Researcher: The target is an HMA domain-containing protein from Alicyclobacillaceae: MSIANILIRKAAADEVRSVSTALNALSGVERAVVDLSTNRISVEFEDDVVNLNQLRKTVQAHGIDVLSEWKEPF

The starting antibody Fv is: VH: EVQLVQSGAEVKKPGASVKVSCKASGYTFTSGAFHWVRQAPGQGLEWIGGINPKKGAAKYRQKFQGRVTMTADTSTSTVYMELSSLRSEDTAVYYCARDTKLPAGPKRRRQLAVWGQGTLVTVSS VL: DVQVTQSPSSLSASVGDRVTITCRSSQSVYYYDISRIISWYLHKPGKAPQLLIYEASNLASGVPDRFSGSGSGTDFTLTISSLQPEDFATYYCMQSLLLIYTFGQGTKVEIK

Backbone model:
Amino acid sequence: MSIANILIRKAAADEVRSVSTALNALSGVERAVVDLSTNRISVEFEDDVVNLNQLRKTVQAHGIDVLSEWKEPF
Amino acid sequence: EVQLVQSGAEVKKPGASVKVSCKASGYTFTSGAFHWVRQAPGQGLEWIGGINPKKGAAKYRQKFQGRVTMTADTSTSTVYMELSSLRSEDTAVYYCARDTKLPAGPKRRRQLAVWGQGTLVTVSS
Amino acid sequence: DVQVTQSPSSLSASVGDRVTITCRSSQSVYYYDISRIISWYLHKPGKAPQLLIYEASNLASGVPDRFSGSGSGTDFTLTISSLQPEDFATYYCMQSLLLIYTFGQGTKVEIK
């Protein structure tokens, strides 16, 4: 289990809802949360099932600008 | 059947370190994470951190960051927690616990279903 | 930064009583189903903690059906429908999020 962080440009509530639903529906994703105070999406995932690039593309497909993304070091 | 067996009680002086072991049996060692939870006298359960034994990577509660190190030895199916710079408030029973994955469904179910027997660590002058 | 608050801190009850314990999460992040991160544990002196309820409402294996969990939003409850002598213990809710595990402060259930 890995954690990805995706830093985003400020997003509207409906965009946040749609991207959260989409991420939480992906195979290999355990949980996705959005912290609007820091404009960060954090994703618990299995990196042998889904990768960081796929997570980023899912966020971008929902019209949200991704500024950066990284995995936590564990 | 999954079992977690911990090392025996320890008595330490302030400023020392303690290393507690947790041996897993009846279970693929690398298939889930191990967690350490303590209970000081008169206090509630407190999560310290967890380790992914496959990657050797650990995550700690911020309060313990810098004082705790968790390691895993796949050859002996054992995880370890080392706590340094001990204080009297570190006196507690230390438990190891394991999350379990349910076999069905596309998502893991994270719960602490299997626990070790506990290890009393006493810090006194 | 997530806080998990239980109520009450302790209670006294008789065998056969219905007991209700509440748990509130200070969840500050957007997540559609907080219930999936809440679990309940029983802890007796001298024994390891025991999982009772996972994902807010699911009974763990071997747990009697007098135990039930419910809740929505940030408020969750554990109910013991008819308290038995073996049920006096301290009960904890726990939230797991982003691999950080946070226990409530506990509720001690004492039998009169």

Modeller: Every structure and binding outcome here is computed rather than measured in an experiment.

Researcher: With each chain numbered sequentially, the first variant is Y to N at light position 30, in CDR-L1. What happens?

Modeller: Predicted binding is about the same, so the starting design remains the current lead. The tyrosine lies against target V16, R17 and S20, with a backbone hydrogen bond to V34. With asparagine the pose shifts: it meets target L36 and S37, while light Y32 takes over the bond to target V34. That handover may offset the missing ring.

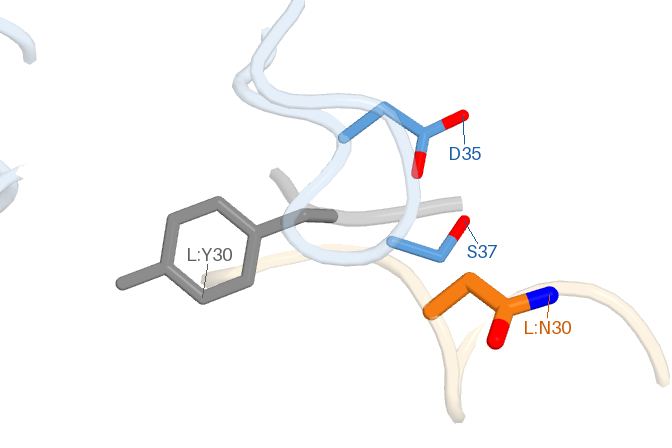
Light Y to N at position 30 near target D35 and S37, with the old binder laid onto the new pose, the old side chain gray, the new one orange and target residues blue. The close-ups each come from a single predicted structure, whose polar contacts are dashed; the text follows the consensus of the predictions, so the two can differ.

Researcher: What about P to L at heavy position 106, in CDR-H3?

Modeller: Predicted affinity hardly moves, and the substitution is not kept. Neither side chain makes lasting contact with the target. Nearby, heavy R108 loses its salt bridge to target E46 at no evident cost.

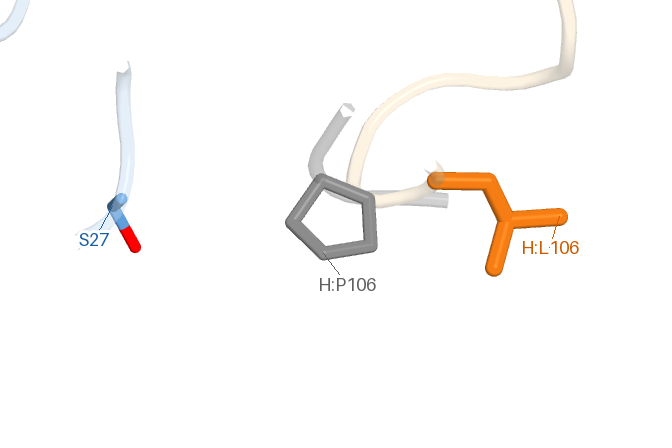
Heavy P to L at position 106, shown with target S27.

Researcher: And L to F at light position 99, in CDR-L3?

Modeller: That is a predicted gain, and the variant becomes the current lead. Leucine rests against target I3 and F74, whereas phenylalanine meets M1 and F74. The larger ring plausibly fits better among these hydrophobic residues from the two ends of the target chain. Heavy K55 also picks up target F74 and heavy K101 pairs with target E46, although heavy R108 and light Y30 give up contacts.

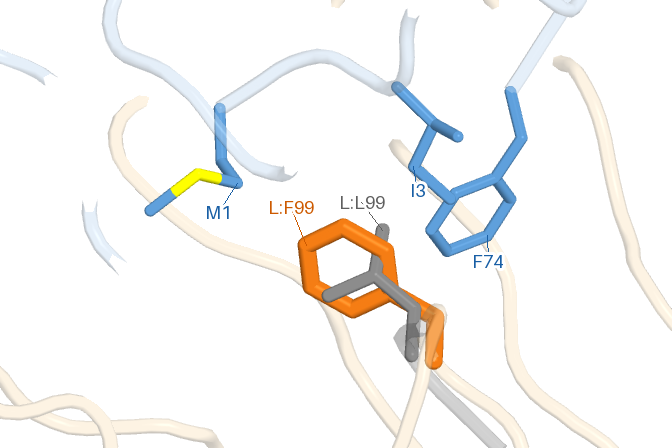
Light L to F at position 99, with target M1, I3 and F74.

Researcher: How does G to H at heavy position 50, in CDR-H2, compare?

Modeller: It underperforms the current lead in silico. Histidine presses against target F74, which glycine only grazes, but heavy K55 loses its hold on that residue and heavy R110 loses its salt bridge to target E30. The added bulk may displace more useful contacts than it makes.

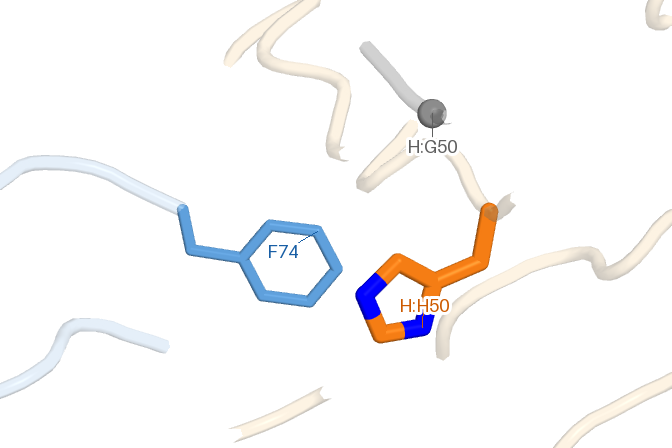
Heavy G to H at position 50, beside target F74.

Researcher: Suppose R to Y at heavy position 109 comes with I to V at light position 37.

Modeller: The modelled interaction gets weaker. In CDR-H3, arginine only brushes target E30, and tyrosine does little more at E30 and R31. In CDR-L1, valine keeps the isoleucine's contact with target R31. Heavy R110 no longer pairs with target E30. Less positive charge near that glutamate or a smaller light-chain side chain could be responsible.

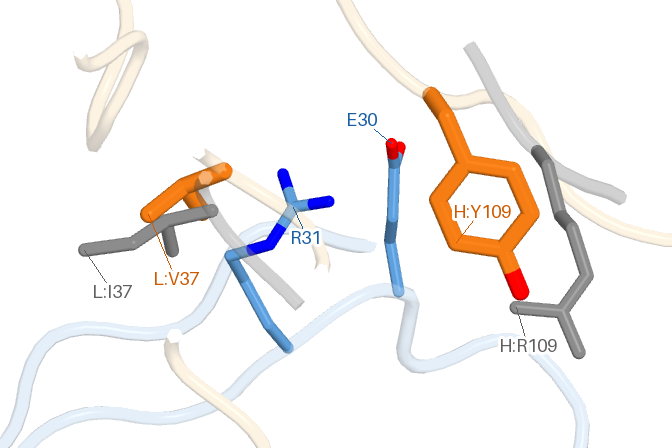
Heavy R to Y at position 109 and light I to V at position 37, with target E30 and R31.

Researcher: What comes of K to P at heavy position 59 together with R to S at heavy position 110?

Modeller: A large predicted loss. In CDR-H2, proline still touches target F74 but cannot replace the lysine's salt bridge to E72. In CDR-H3, the arginine lies against target M1 and pairs with E30 and E46, while serine makes no lasting contact. The pose also shifts. Removing positive charges that face acidic residues probably hurts, though the share of each is unknown.

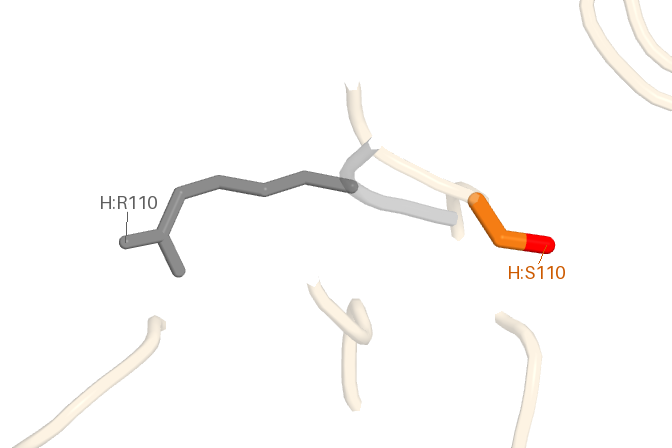
Heavy R to S at position 110, with the old binder laid onto the new pose and no target residue close enough to draw.

Researcher: What does F to T at light position 99 do?

Modeller: Predicted affinity is much lower. Threonine keeps the contact with target F74 but loses M1, suggesting that a small polar side chain cannot cover this hydrophobic patch. Heavy K101 and R110 also lose salt bridges, and the latter now pairs with target E44, close to the like charge of target R31.

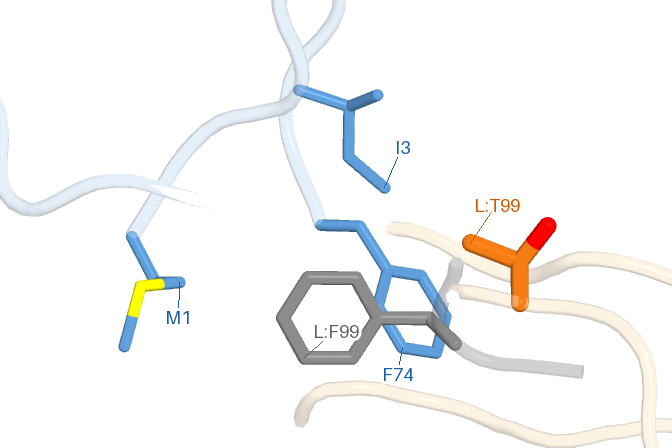
Light F to T at position 99, with target M1, I3 and F74.

Researcher: How about K to W at heavy position 59, plus L to R at light position 97?

Modeller: Predicted binding is far weaker. Tryptophan lies against target F74, as lysine does, but has no charge to offer E72. In CDR-L3, leucine's contact with target V33 disappears, and arginine finds no stable partner. Salt bridges from heavy K101 and R110 go too. Either substitution could account for the drop.

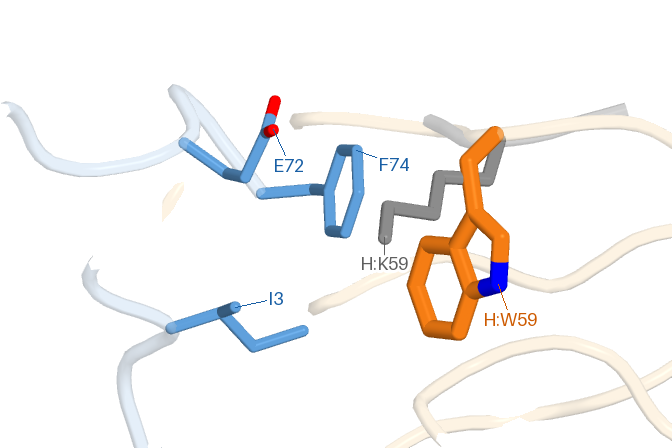
Heavy K to W at position 59, with target I3, E72 and F74.

Researcher: And L to V at light position 98, in CDR-L3?

Modeller: It is roughly level with the current lead in silico, so leucine stays. Leucine touches target I3 and S42 and makes a backbone hydrogen bond to E44. Valine lacks that bond but nestles among target I3, R31, V33, S42, V43 and E44. Heavy K101 and R110 lose salt bridges, so the broader packing may just balance what is given up.

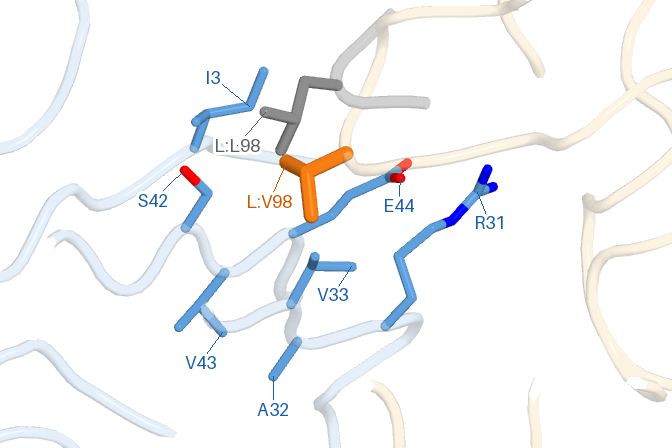
Light L to V at position 98, with target I3, R31, V33, S42, V43 and E44.

Researcher: Within CDR-L1, what follows from D to L at light position 33 and R to Q at light position 36?

Modeller: This variant outperforms the current lead in silico and replaces it, carrying both substitutions forward. Aspartate has no steady partner, whereas leucine settles against target V33. Glutamine only skims target R31, losing the arginine's backbone hydrogen bond. Covering a hydrophobic strand residue may help, as may removing a positive charge near target R31, but neither substitution is tested alone.

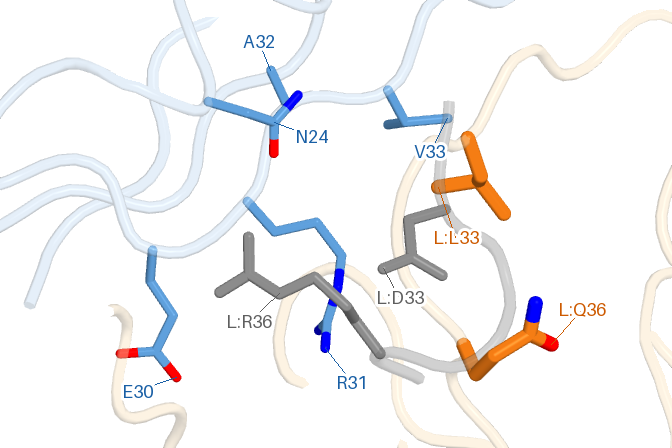
Light D to L at position 33 and R to Q at position 36, with target N24, E30, R31, A32 and V33.

Researcher: Take A to Q at heavy position 33, in CDR-H1, with I to A at light position 37.

Modeller: The pair gives a predicted loss. Glutamine reaches target M1 and F74, where alanine scarcely meets F74. On the light chain, however, trimming isoleucine to alanine leaves little contact with target R31. An arginine's long stem offers a packing surface, and uncovering it may outweigh the new contacts.

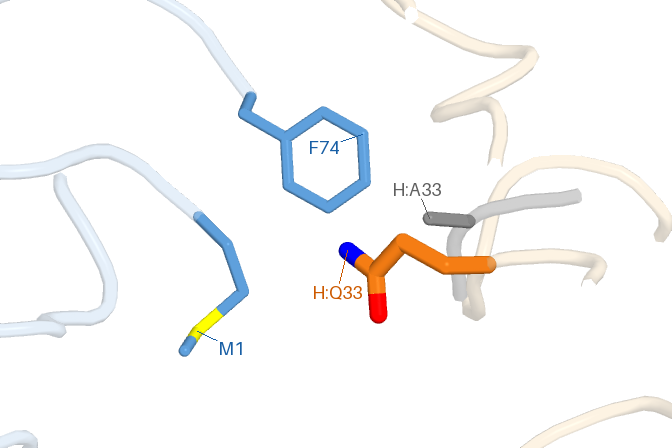
Heavy A to Q at position 33, with target M1 and F74.

Researcher: What about K to N at heavy position 54, alongside L to V at light position 97?

Modeller: The modelled interaction gets much weaker. Neither lysine nor asparagine engages the target from this CDR-H2 position. Leucine sits at the fringe of target R31, V33 and E44, while valine rests on V33. Heavy N52 and R110 lose contacts with target M1 as others form at F74. These modest changes do not explain so large a drop.

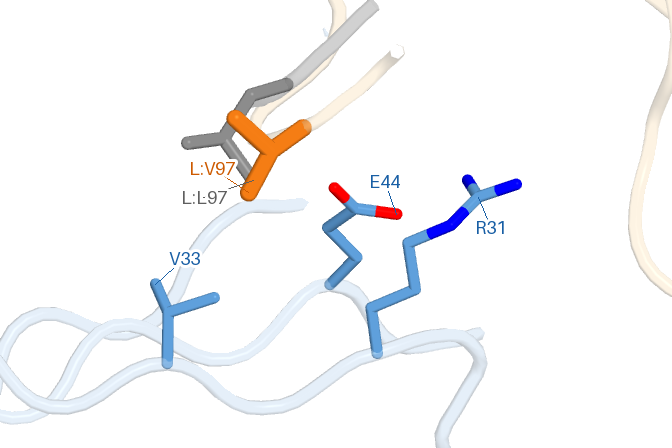
Light L to V at position 97, with target R31, V33 and E44.

Researcher: How do S to A at light position 35 and F to W at light position 99 fare?

Modeller: Predicted affinity is lower. In CDR-L1, alanine loses the serine's hydrogen bond to target R31. Tryptophan meets target M1, I3 and F74, just as phenylalanine does in the current lead. The missing bond is a plausible cause, although the bulkier ring could also fit less well.

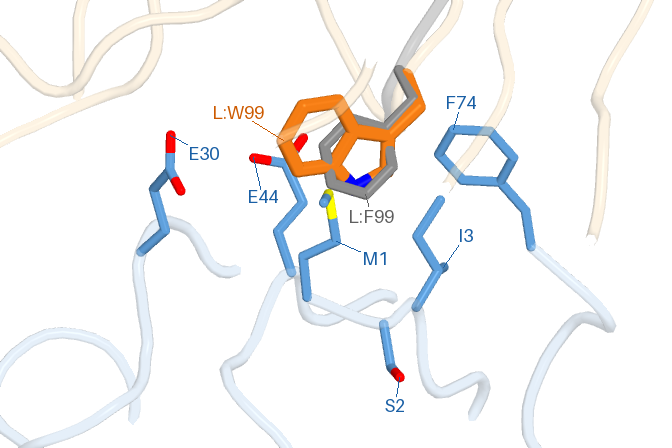
Light F to W at position 99, with target M1, S2, I3, E30, E44 and F74.

Researcher: And Y to H at light position 32, with S to F at light position 96?

Modeller: That variant underperforms by a wide margin in silico. The CDR-L1 tyrosine lies along target helix residues V16, R17 and S20 and bonds backbone to backbone with V34. Histidine keeps only a glancing contact with target S20. In CDR-L3, serine and phenylalanine both hardly reach target R31. Lost helix packing is the likelier cause, though light F99 also loses target I3.

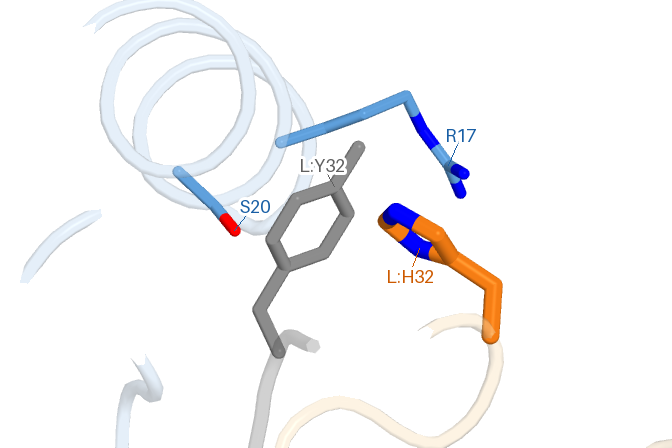
Light Y to H at position 32 near target R17 and S20, with the old binder laid onto the new pose.

Researcher: In CDR-H2, what happens with K to M at heavy position 55 and K to V at heavy position 59?

Modeller: Predicted binding is much weaker. Methionine gives up the hydrogen bond to target S2 and only grazes P73 and F74. Valine retains target F74 but loses the salt bridge to E72. Hydrophobic side chains can mimic a lysine's stem but not its charged tip, which seems to matter at one or both positions.

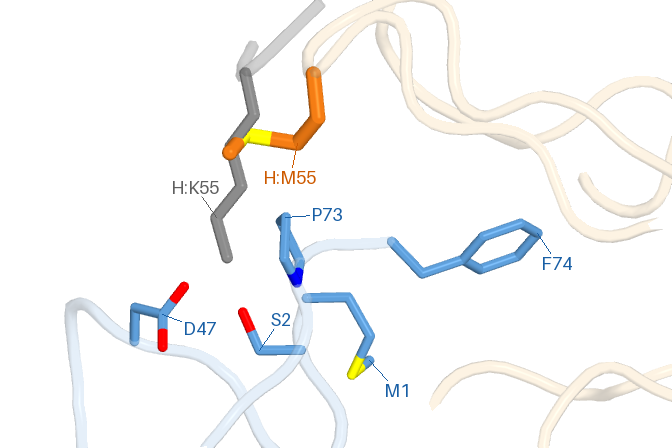
Heavy K to M at position 55, with target M1, S2, D47, P73 and F74.

Researcher: What of L to M at light position 33, combined with L to N at light position 97?

Modeller: The predicted loss is large. Methionine fails to keep the leucine's contact with target V33. Asparagine just skims that valine and drops the faint contacts with target R31 and E44. A more flexible side chain and a more polar one may together leave this strand poorly covered.

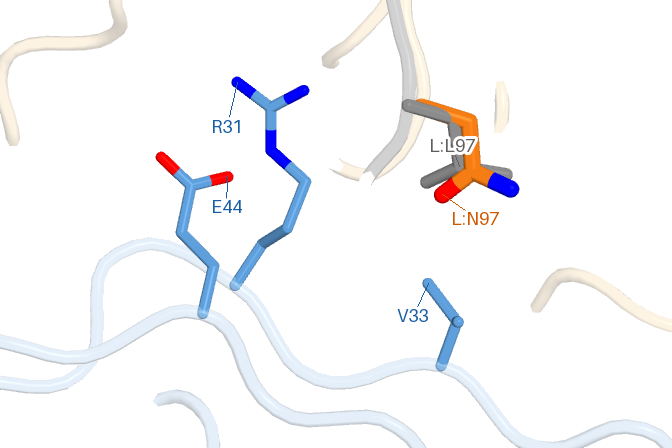
Light L to N at position 97, with target R31, V33 and E44.

Researcher: And F to L at light position 99, restoring the starting residue?

Modeller: Predicted affinity is lower, so phenylalanine stays. Both side chains reach target M1, I3 and F74, so the difference may lie in how fully the ring covers them. Heavy N52 also loses its hydrogen bond to the backbone of target M1.

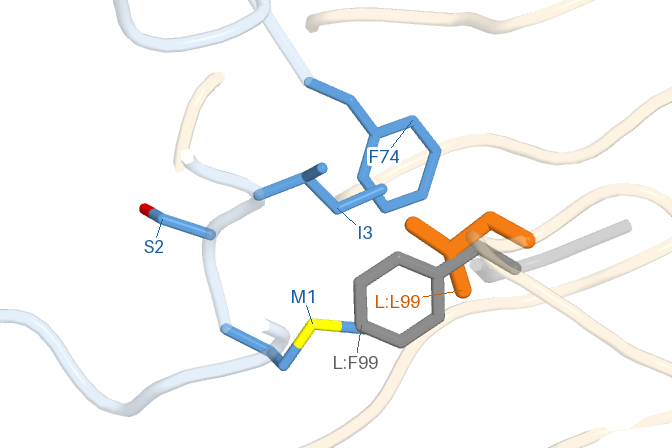
Light F to L at position 99, with target M1, S2, I3 and F74.

Researcher: Which design is best overall?

Modeller: The current lead, with L to F at light position 99, D to L at light position 33 and R to Q at light position 36. It far outperforms the start in silico, with moderate confidence in its predicted interface. Its sequence is: VH: EVQLVQSGAEVKKPGASVKVSCKASGYTFTSGAFHWVRQAPGQGLEWIGGINPKKGAAKYRQKFQGRVTMTADTSTSTVYMELSSLRSEDTAVYYCARDTKLPAGPKRRRQLAVWGQGTLVTVSS VL: DVQVTQSPSSLSASVGDRVTITCRSSQSVYYYLISQIISWYLHKPGKAPQLLIYEASNLASGVPDRFSGSGSGTDFTLTISSLQPEDFATYYCMQSLLFIYTFGQGTKVEIK

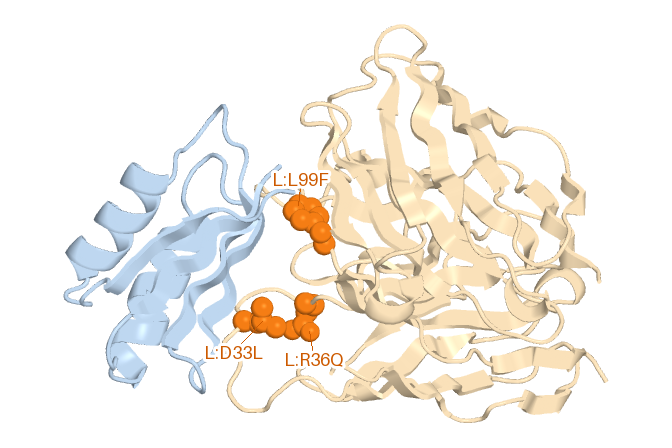
The whole final complex, with the target pale blue, the binder pale orange and side chains that differ from the start as orange spheres.

Researcher: So what does this target want from a binder?

Modeller: The predictions favor well-fitted hydrophobic packing from the light chain. The clearest case is phenylalanine at light 99, against target M1, I3 and F74, where it beats leucine and threonine. Leucines at light 33 and 98 cover target V33, with valine tolerated at light 98. Light Y32 lays an aromatic ring along the target helix, while light S35 and I37 offer target R31 a hydrogen bond and a packing surface.

From the heavy chain, they favor polar and positive side chains: N52 and K55 at the target's termini, K59 at target E72, K107 at the target backbone around L26, and R110 at target E30 and E46.

They disfavor histidine in place of heavy G50. Judging only from paired substitutions, they also argue against removing the charges at heavy 55, 59 and 110, shrinking light Y32 or I37, and replacing light L33, S35 or L97.